# A nanobody against a MoaD/ThiS family protein

The starting design is a nanobody that rests its CDR2 and CDR3 loops against the target, a MoaD/ThiS family protein from Candidatus Lokiarchaeota archaeon. All structures and binding outcomes here are computer predictions, not measurements.

Target sequence: MNIHTDPINSIRRLDMPKVRMKLLNMFRIDLGKKEVEYEGETMRDIISQFVEEHKDKIKPKLLDDGLLREENIILLNGRDIKYLDEYDTKVKEGDEIHLSIALGGG

Starting design: DVQLVESGGGLVQPGGSLRLSCAASGRISSRRAMGWFRQAPGKAREFVVAIVLGVGTIDAVSLEGRFTISRDNAKNTVYLQINSLRPEDTAVYYCASDKDGSPGIDLTDDGFYYWGQGTLVTVSS

Co-folded model of the target and the binder:
């Protein structure tokens, strides 16, 4: 009996924070979804999964190397990640992310 | 430089609706964020909904769709429409406005600088 060989993937699923991402403006319209969910430890984990899953529906000008360009608005529990550690920001179980483009360019 | 005064609170029955008003002394059309918070007895003040210039409206997930913010620039007034009222919505409701010059959006208590005195909403049968 091998109790200590549980797959890392199994451990990650059990311990990985699950977060909800509400899509606003162009993201909501282009994807036709109000909300998506992902599991991950960092904003990078969450956003990279989002981009990989939906890249055929995300305008290329909003993308940068598998992530979203800086001018997009990414809020973690109401706070822009510019106040935090950007894509290195850690997330917790039940966190809420809001994703929007910045209207008016930038 | 912005003074905010809430009004419209009162006693309502569960399932009812209520519209709160927030009259401002400064020009609200240029505020990046204006929002509503609430504080129930013995609880921390919590975010309800905000209107954010360039983004639109953002509401708390737990309140999903029952709370709507709007802005009337001509009257320099922000509104909170509360539908399908529940006893847990009983709270003092505060209007708030952000500070100029913030590097980004912050919808936490710390991101709002100007606050009204609050208006009490009581939901009982």
């Amino acid at each position: 009996m091998n109790i200590h060989t549980d797959p890392i993937n199994s451990i990650r699923r059990l311990d990985m924070p699950k977060v909800r991402m509400k899509l606003l403006n162009m993201f909501r319209i282009d994807l036709g979804k109000k909300e998506v969910e992902y599991e991950g430890e960092t904003m990078r984990d969450i956003i990279s999964q989002f981009v990989e899953e939906h890249k055929d529906k995300i305008k290329p000008k909003l993308l940068d190397d598998g992530l979203l360009r800086e001018e997009n608005i990414i809020l973690l529990n109401g706070r822009d990640i510019k106040y935090l550690d950007e894509y290195d920001t850690k997330v917790k179980e039940g966190d809420e992310i809001h994703l929007s483009i910045a209207l008016g360019g930038g | 430089d912005v003074q905010l005064v809430e009004s419209g609170g009162g006693l309502v029955q569960p399932g009812g609706s209520l519209r709160l008003s927030c009259a401002a002394s400064g020009r609200i059309s240029s505020r990046r964020a204006m929002g509503w918070f609430r504080q129930a007895p013995g609880k921390a003040r919590e975010f309800v909904v905000a209107i954010v210039l360039g983004v639109g409206t953002i509401d708390a997930v737990s309140l999903e769709g029952r709370f709507t913010i709007s802005r009337d620039n001509a009257k320099n007034t922000v509104y909170l429409q509360i539908n399908s009222l529940r006893p847990e919505d009983t709270a003092v409701y505060y209007c708030a406005s952000d500070k100029d010059g913030s590097p980004g959006i912050d919808l936490t208590d710390d991101g709002f600088y100007y606050w009204g005195q609050g208006t009490l909403v009581t939901v009982s049968s």

Numbering runs sequentially along each chain, without an antibody scheme. CDR3 lies along the target's G78–D80 loop and reaches its helix residue Y83. CDR2 meets target K22, L24, N25, H98 and L103, while framework V61 touches target R20 and E96. Each variant makes one substitution in the working design, the best binder so far.

## Contacts from CDR3 and CDR2

Problem: Binder T108 hydrogen-bonds to target R79. Would T108L help or hurt the predicted interaction?

Solution: It hurts badly, and the model finds no reliable placement for the binder. Leucine has no hydroxyl, so the lost hydrogen bond is a likely cause.

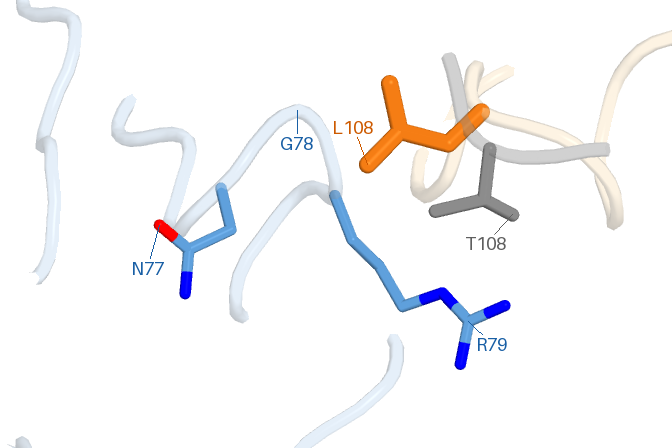
T108L laid onto the earlier pose, with the old side chain gray, the new one orange and target N77, G78 and R79 blue. Here and below, any dashes link polar atoms that lie close in one sampled model; the text counts only contacts that most of the models share.

Problem: Binder I58 rests against target L24 and H98. Is the I58K variant predicted to bind more strongly?

Solution: No, it appears comparable, and I58 stays. The binder sits differently, with K58 against target M26 and I101 and near the like charge of target K61. The tie therefore says little about whether lysine suits the original site.

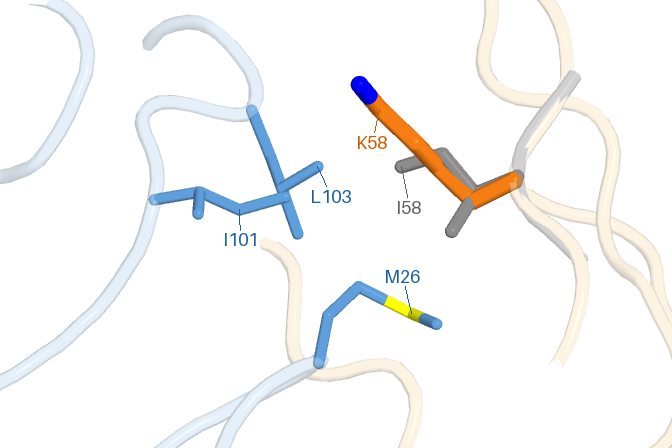
I58K near target M26, I101 and L103, with the old binder laid onto the new pose.

## CDR3 along the target's G78–D80 loop

Problem: Binder D106 lies against target R79 and forms a salt bridge with it. What happens to affinity when D106Y is introduced?

Solution: Predicted affinity falls sharply, and no convincing complex emerges. Tyrosine removes the negative charge and adds a bulky ring, either of which could disrupt the pairing with arginine.

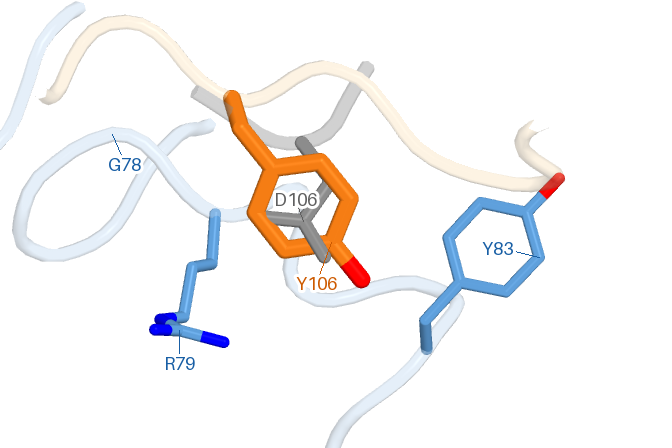
D106Y with target G78, R79 and Y83.

Problem: Binder I105 nestles against target I73 and L75, and its backbone hydrogen-bonds to that of target D80. Would I105F help or hurt?

Solution: It greatly hurts modelled binding, leaving the binder's position uncertain. Phenylalanine is still hydrophobic, but its ring may be too large to fit while the backbones stay paired.

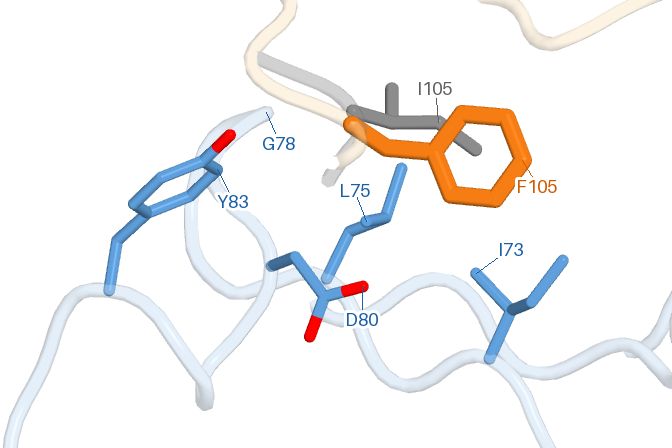
I105F with target I73, L75 and D80.

Problem: D106E lengthens the binder's acidic side chain that pairs with target R79. Is this variant predicted to bind more strongly?

Solution: No, it appears to bind more weakly. E106 keeps the salt bridge, but binder T108 and D110 lose their hydrogen bond and salt bridge to R79. Elsewhere, binder D59 gains a backbone hydrogen bond to target H98, and binder V61 meets target K22. The extra length probably disturbs the network around the arginine.

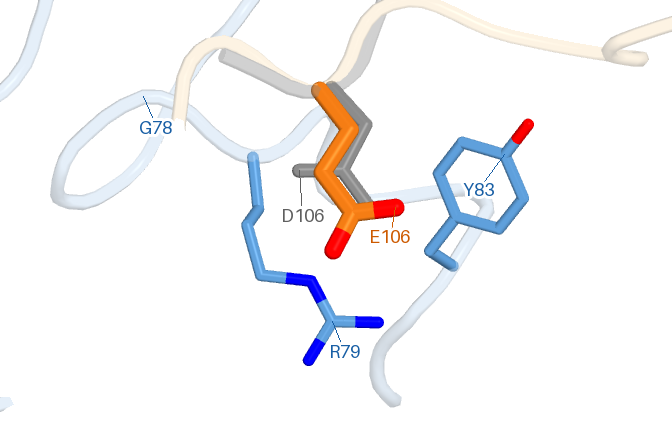
D106E with target G78, R79 and Y83.

Problem: T108G removes the binder's threonine side chain, a hydrogen-bond partner of target R79. What happens to affinity?

Solution: Computed affinity drops steeply, with no dependable binding arrangement. Glycine, like leucine, lacks the hydroxyl, and it may also loosen the loop.

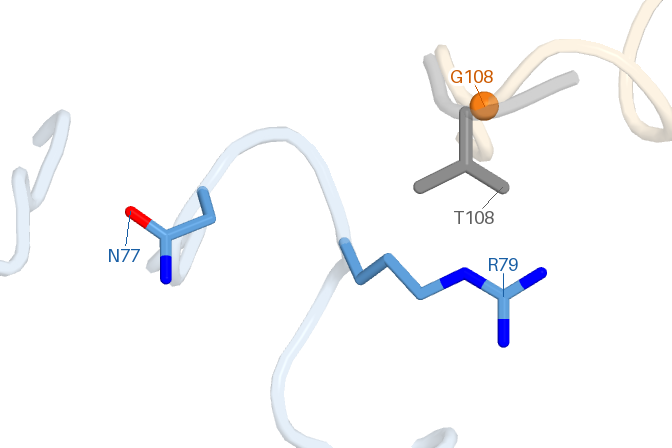
T108G with target N77 and R79.

Problem: T108I swaps the same R79-bonding threonine for another beta-branched residue. Would it help or hurt?

Solution: It hurts severely in the prediction, and the binder has no settled position. Branching alone is not enough, which again points to the hydroxyl. T108 stays.

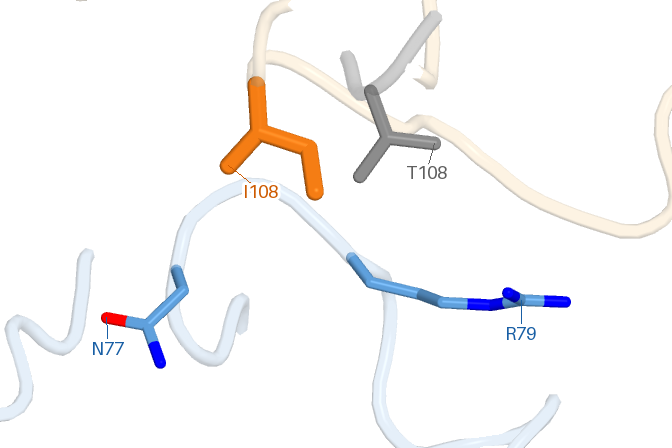
T108I with target N77 and R79.

Problem: Binder L107 lies against target G78, and their backbones share a hydrogen bond. Is L107N predicted to bind more strongly?

Solution: No, it appears far weaker, and the model cannot place it with confidence. Asparagine could make the same backbone bond, so leucine's nonpolar side chain probably matters too.

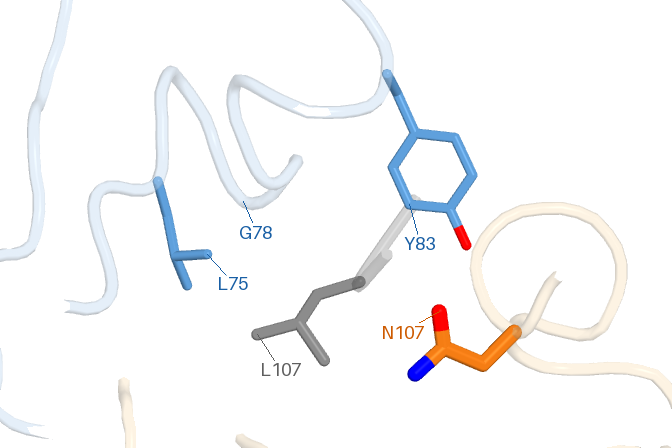
L107N laid onto the earlier pose, with target L75, G78 and Y83.

## CDR3 beside target Y83, G78 and L75

Problem: Binder P103 leans on target Y83. What happens to affinity with P103K?

Solution: Predicted affinity rises, and P103K joins the working design. K103 still touches Y83 and adds a backbone hydrogen bond to it. Removing proline's ring may free the backbone to make that bond, while lysine's long chain preserves the contact.

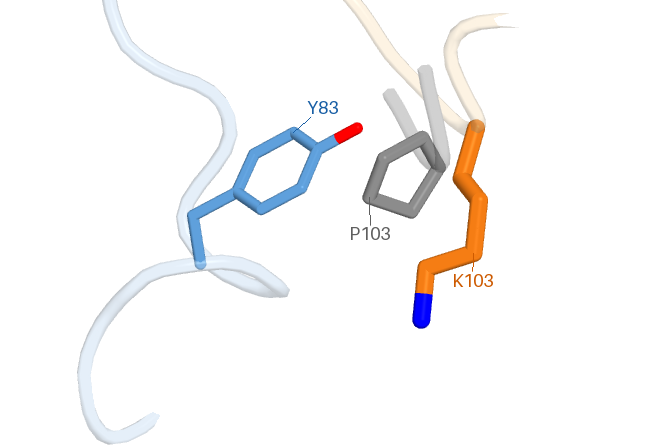
P103K with target Y83.

Problem: L107Y puts an aromatic ring where the binder's leucine meets target G78. Would it help or hurt?

Solution: It is predicted to hurt badly, and no clear docking results. Tyrosine may be too bulky for this close approach to the target's backbone.

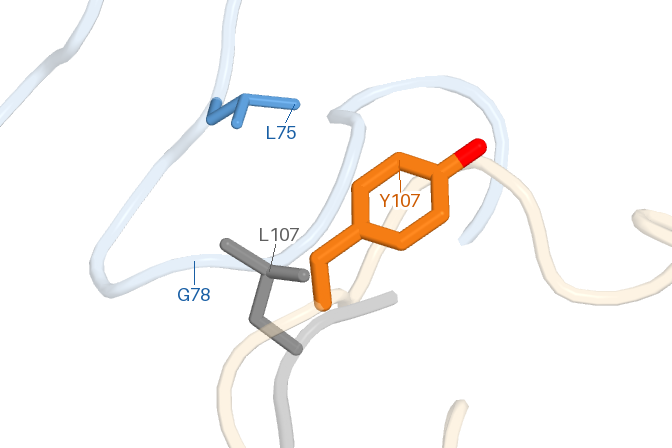
L107Y laid onto the earlier pose, with target L75 and G78.

Problem: L107P alters the binder residue whose backbone pairs with target G78. Is it predicted to bind more strongly?

Solution: No, it appears much weaker, with no trustworthy placement. Proline lacks both a backbone NH and leucine's reach, so it could compromise the hydrogen bond and the side-chain contact together.

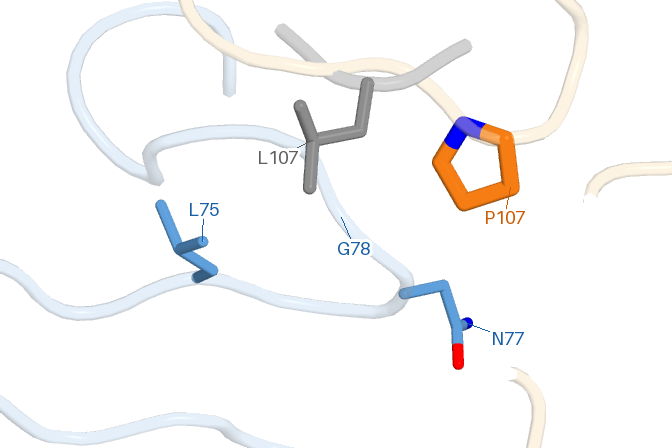
L107P laid onto the earlier pose, with target L75, N77 and G78.

Problem: Binder I105 covers the target's strand residues I73 and L75. What happens to affinity with I105W?

Solution: Modelled affinity falls a long way, and the complex is poorly defined. As with phenylalanine, a large ring seems unable to fit where isoleucine does.

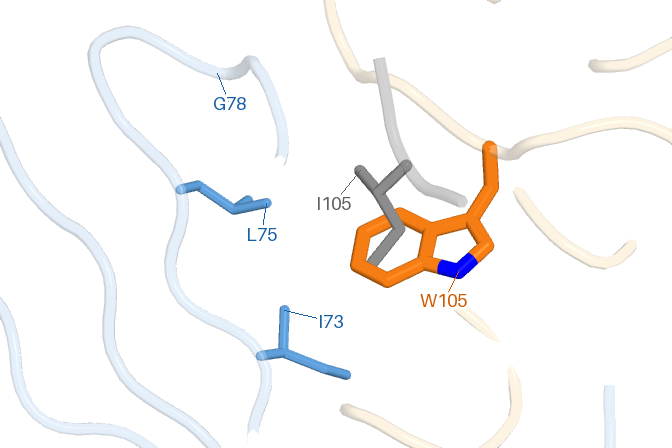
I105W with target I73, L75 and G78.

## The CDR2 edge and the CDR3 loop

Problem: Binder V55 hydrogen-bonds through its backbone to target N25. Would V55W help or hurt?

Solution: It strongly hurts predicted binding. W55 keeps that bond and gains contact with target L24, I73, L75 and S100, so the contacts alone do not explain the loss. The ring may crowd the patch that binder I105 uses.

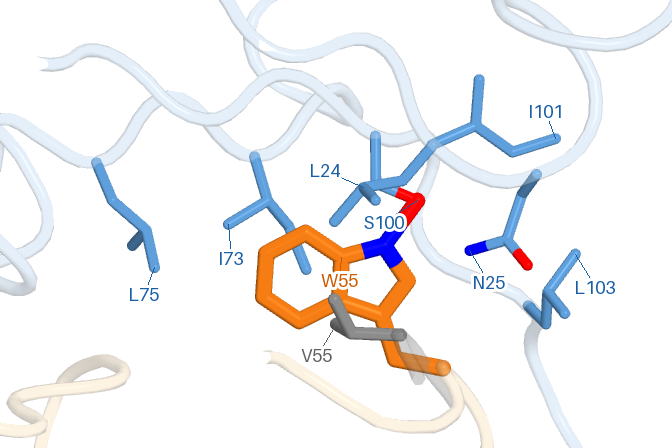
V55W with target L24, N25, I73, L75 and S100.

Problem: L107V shortens the binder side chain beside target G78. Is this variant predicted to bind more strongly?

Solution: No, it appears far weaker, and its position is unresolved. Being hydrophobic is evidently not sufficient. Together with asparagine, tyrosine and proline, valine suggests a need for leucine's particular length and shape.

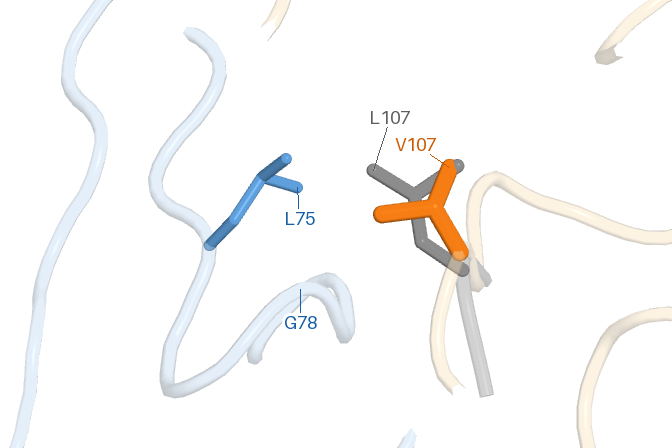
L107V with target L75 and G78.

Problem: Binder K103 touches target Y83 and bonds to it through the backbone. What happens to affinity with K103M?

Solution: Predicted affinity plunges, and no reliable complex forms. Methionine offers the same backbone and a similar length, so lysine's charged tip may matter. The original proline also lacks that tip, but perhaps compensates through rigidity. K103 stays.

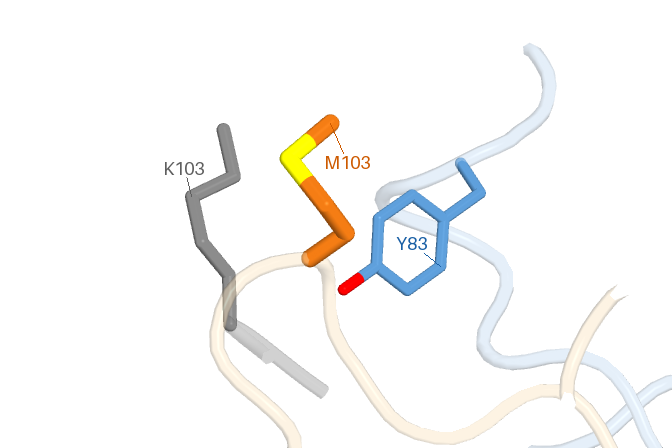
K103M laid onto the earlier pose, with target Y83.

Problem: The backbone of binder G104 hydrogen-bonds to target Y83. Would G104L help or hurt?

Solution: It hurts modelled binding. The binder shifts to another pose, where L104 makes no consistent contact with the target. Glycine probably permits a loop shape that leucine cannot easily adopt.

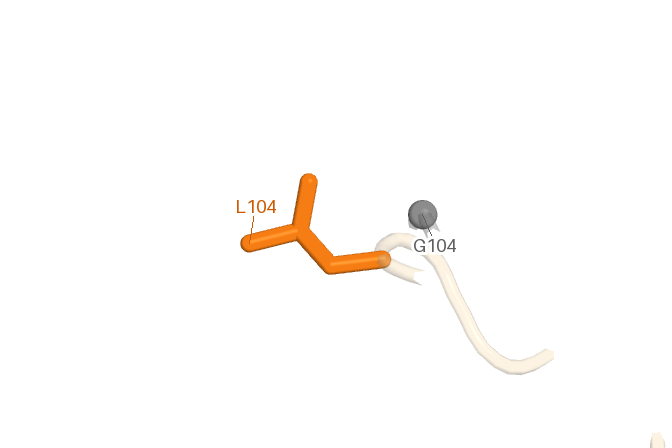
G104L with the old binder laid onto the new pose and no target residue close enough to draw.

Problem: V55F replaces the binder valine whose backbone bonds to target N25. Is it predicted to bind more strongly?

Solution: No, it appears weaker, and V55 stays. F55 retains the bond and touches target L24, I73 and S100. The loss is milder than with the larger tryptophan, consistent with crowding.

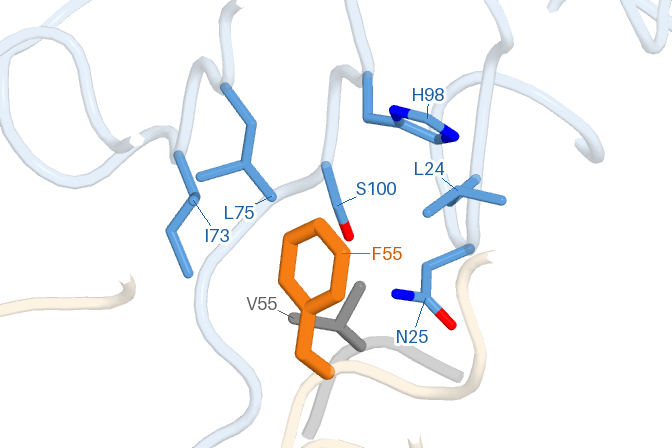
V55F with target L24, N25, I73 and S100.

Problem: Binder S102 only grazes target Y83. What happens to affinity with S102M?

Solution: Computed affinity rises, and S102M enters the working design. M102 also just brushes Y83, so the contacts do not explain the gain. An effect on the shape of CDR3 is possible.

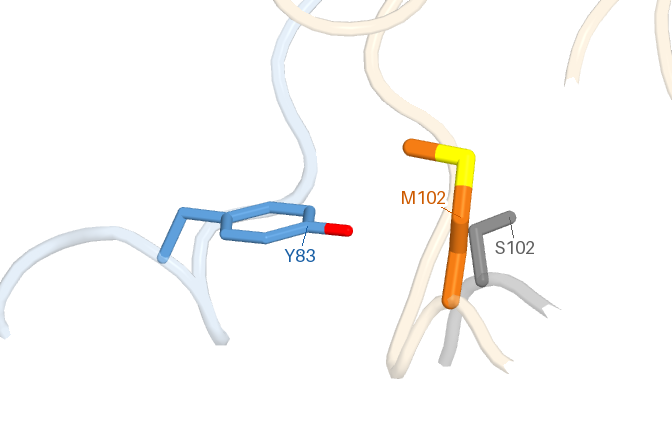
S102M with target Y83.

## The whole interface

The best design overall carries S102M and P103K. It is predicted to bind far better than the starting design, although confidence in its modelled interface is only moderate.

Final design: DVQLVESGGGLVQPGGSLRLSCAASGRISSRRAMGWFRQAPGKAREFVVAIVLGVGTIDAVSLEGRFTISRDNAKNTVYLQINSLRPEDTAVYYCASDKDGMKGIDLTDDGFYYWGQGTLVTVSS

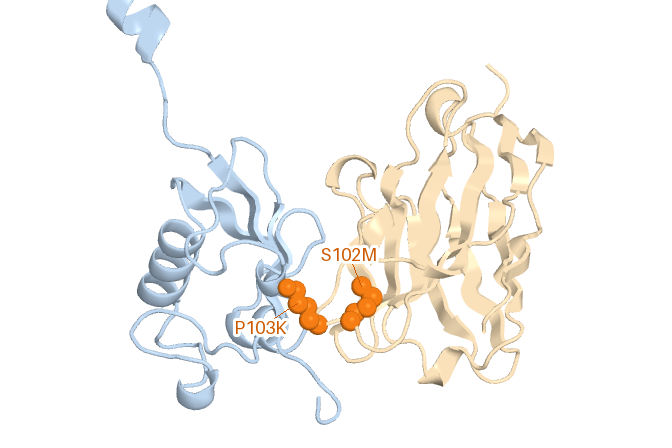
The final complex, with the target pale blue, the binder pale orange and the side chains from S102M and P103K as orange spheres.

## What this target wants from a binder

The predictions favor an interface carried by binder residues 103–107. Lysine at 103 lies against target Y83 and, in the final model, hydrogen-bonds to the backbone of target K82. Glycine at 104 bonds to Y83 through its backbone. Isoleucine at 105 and leucine at 107 pair their backbones with target D80 and G78 and supply aliphatic side chains, with the isoleucine covering target I73 and L75. Between them, a short acid at 106 suits target R79.

Threonine is favored at binder position 108, although its bond to R79 is not among the final model's main contacts. Methionine is favored over serine at 102 for reasons that remain unclear. In CDR2, valine at 55 and isoleucine at 58 rest on target L24, with lysine at 58 giving a comparable prediction in another pose.

The predictions argue against aromatic rings at binder positions 55, 105, 106 and 107, leucine at 104, methionine at 103 and loss of the hydroxyl at 108. Even the conservative D106E and L107V weaken modelled binding, so side-chain length and shape need matching along with charge and polarity.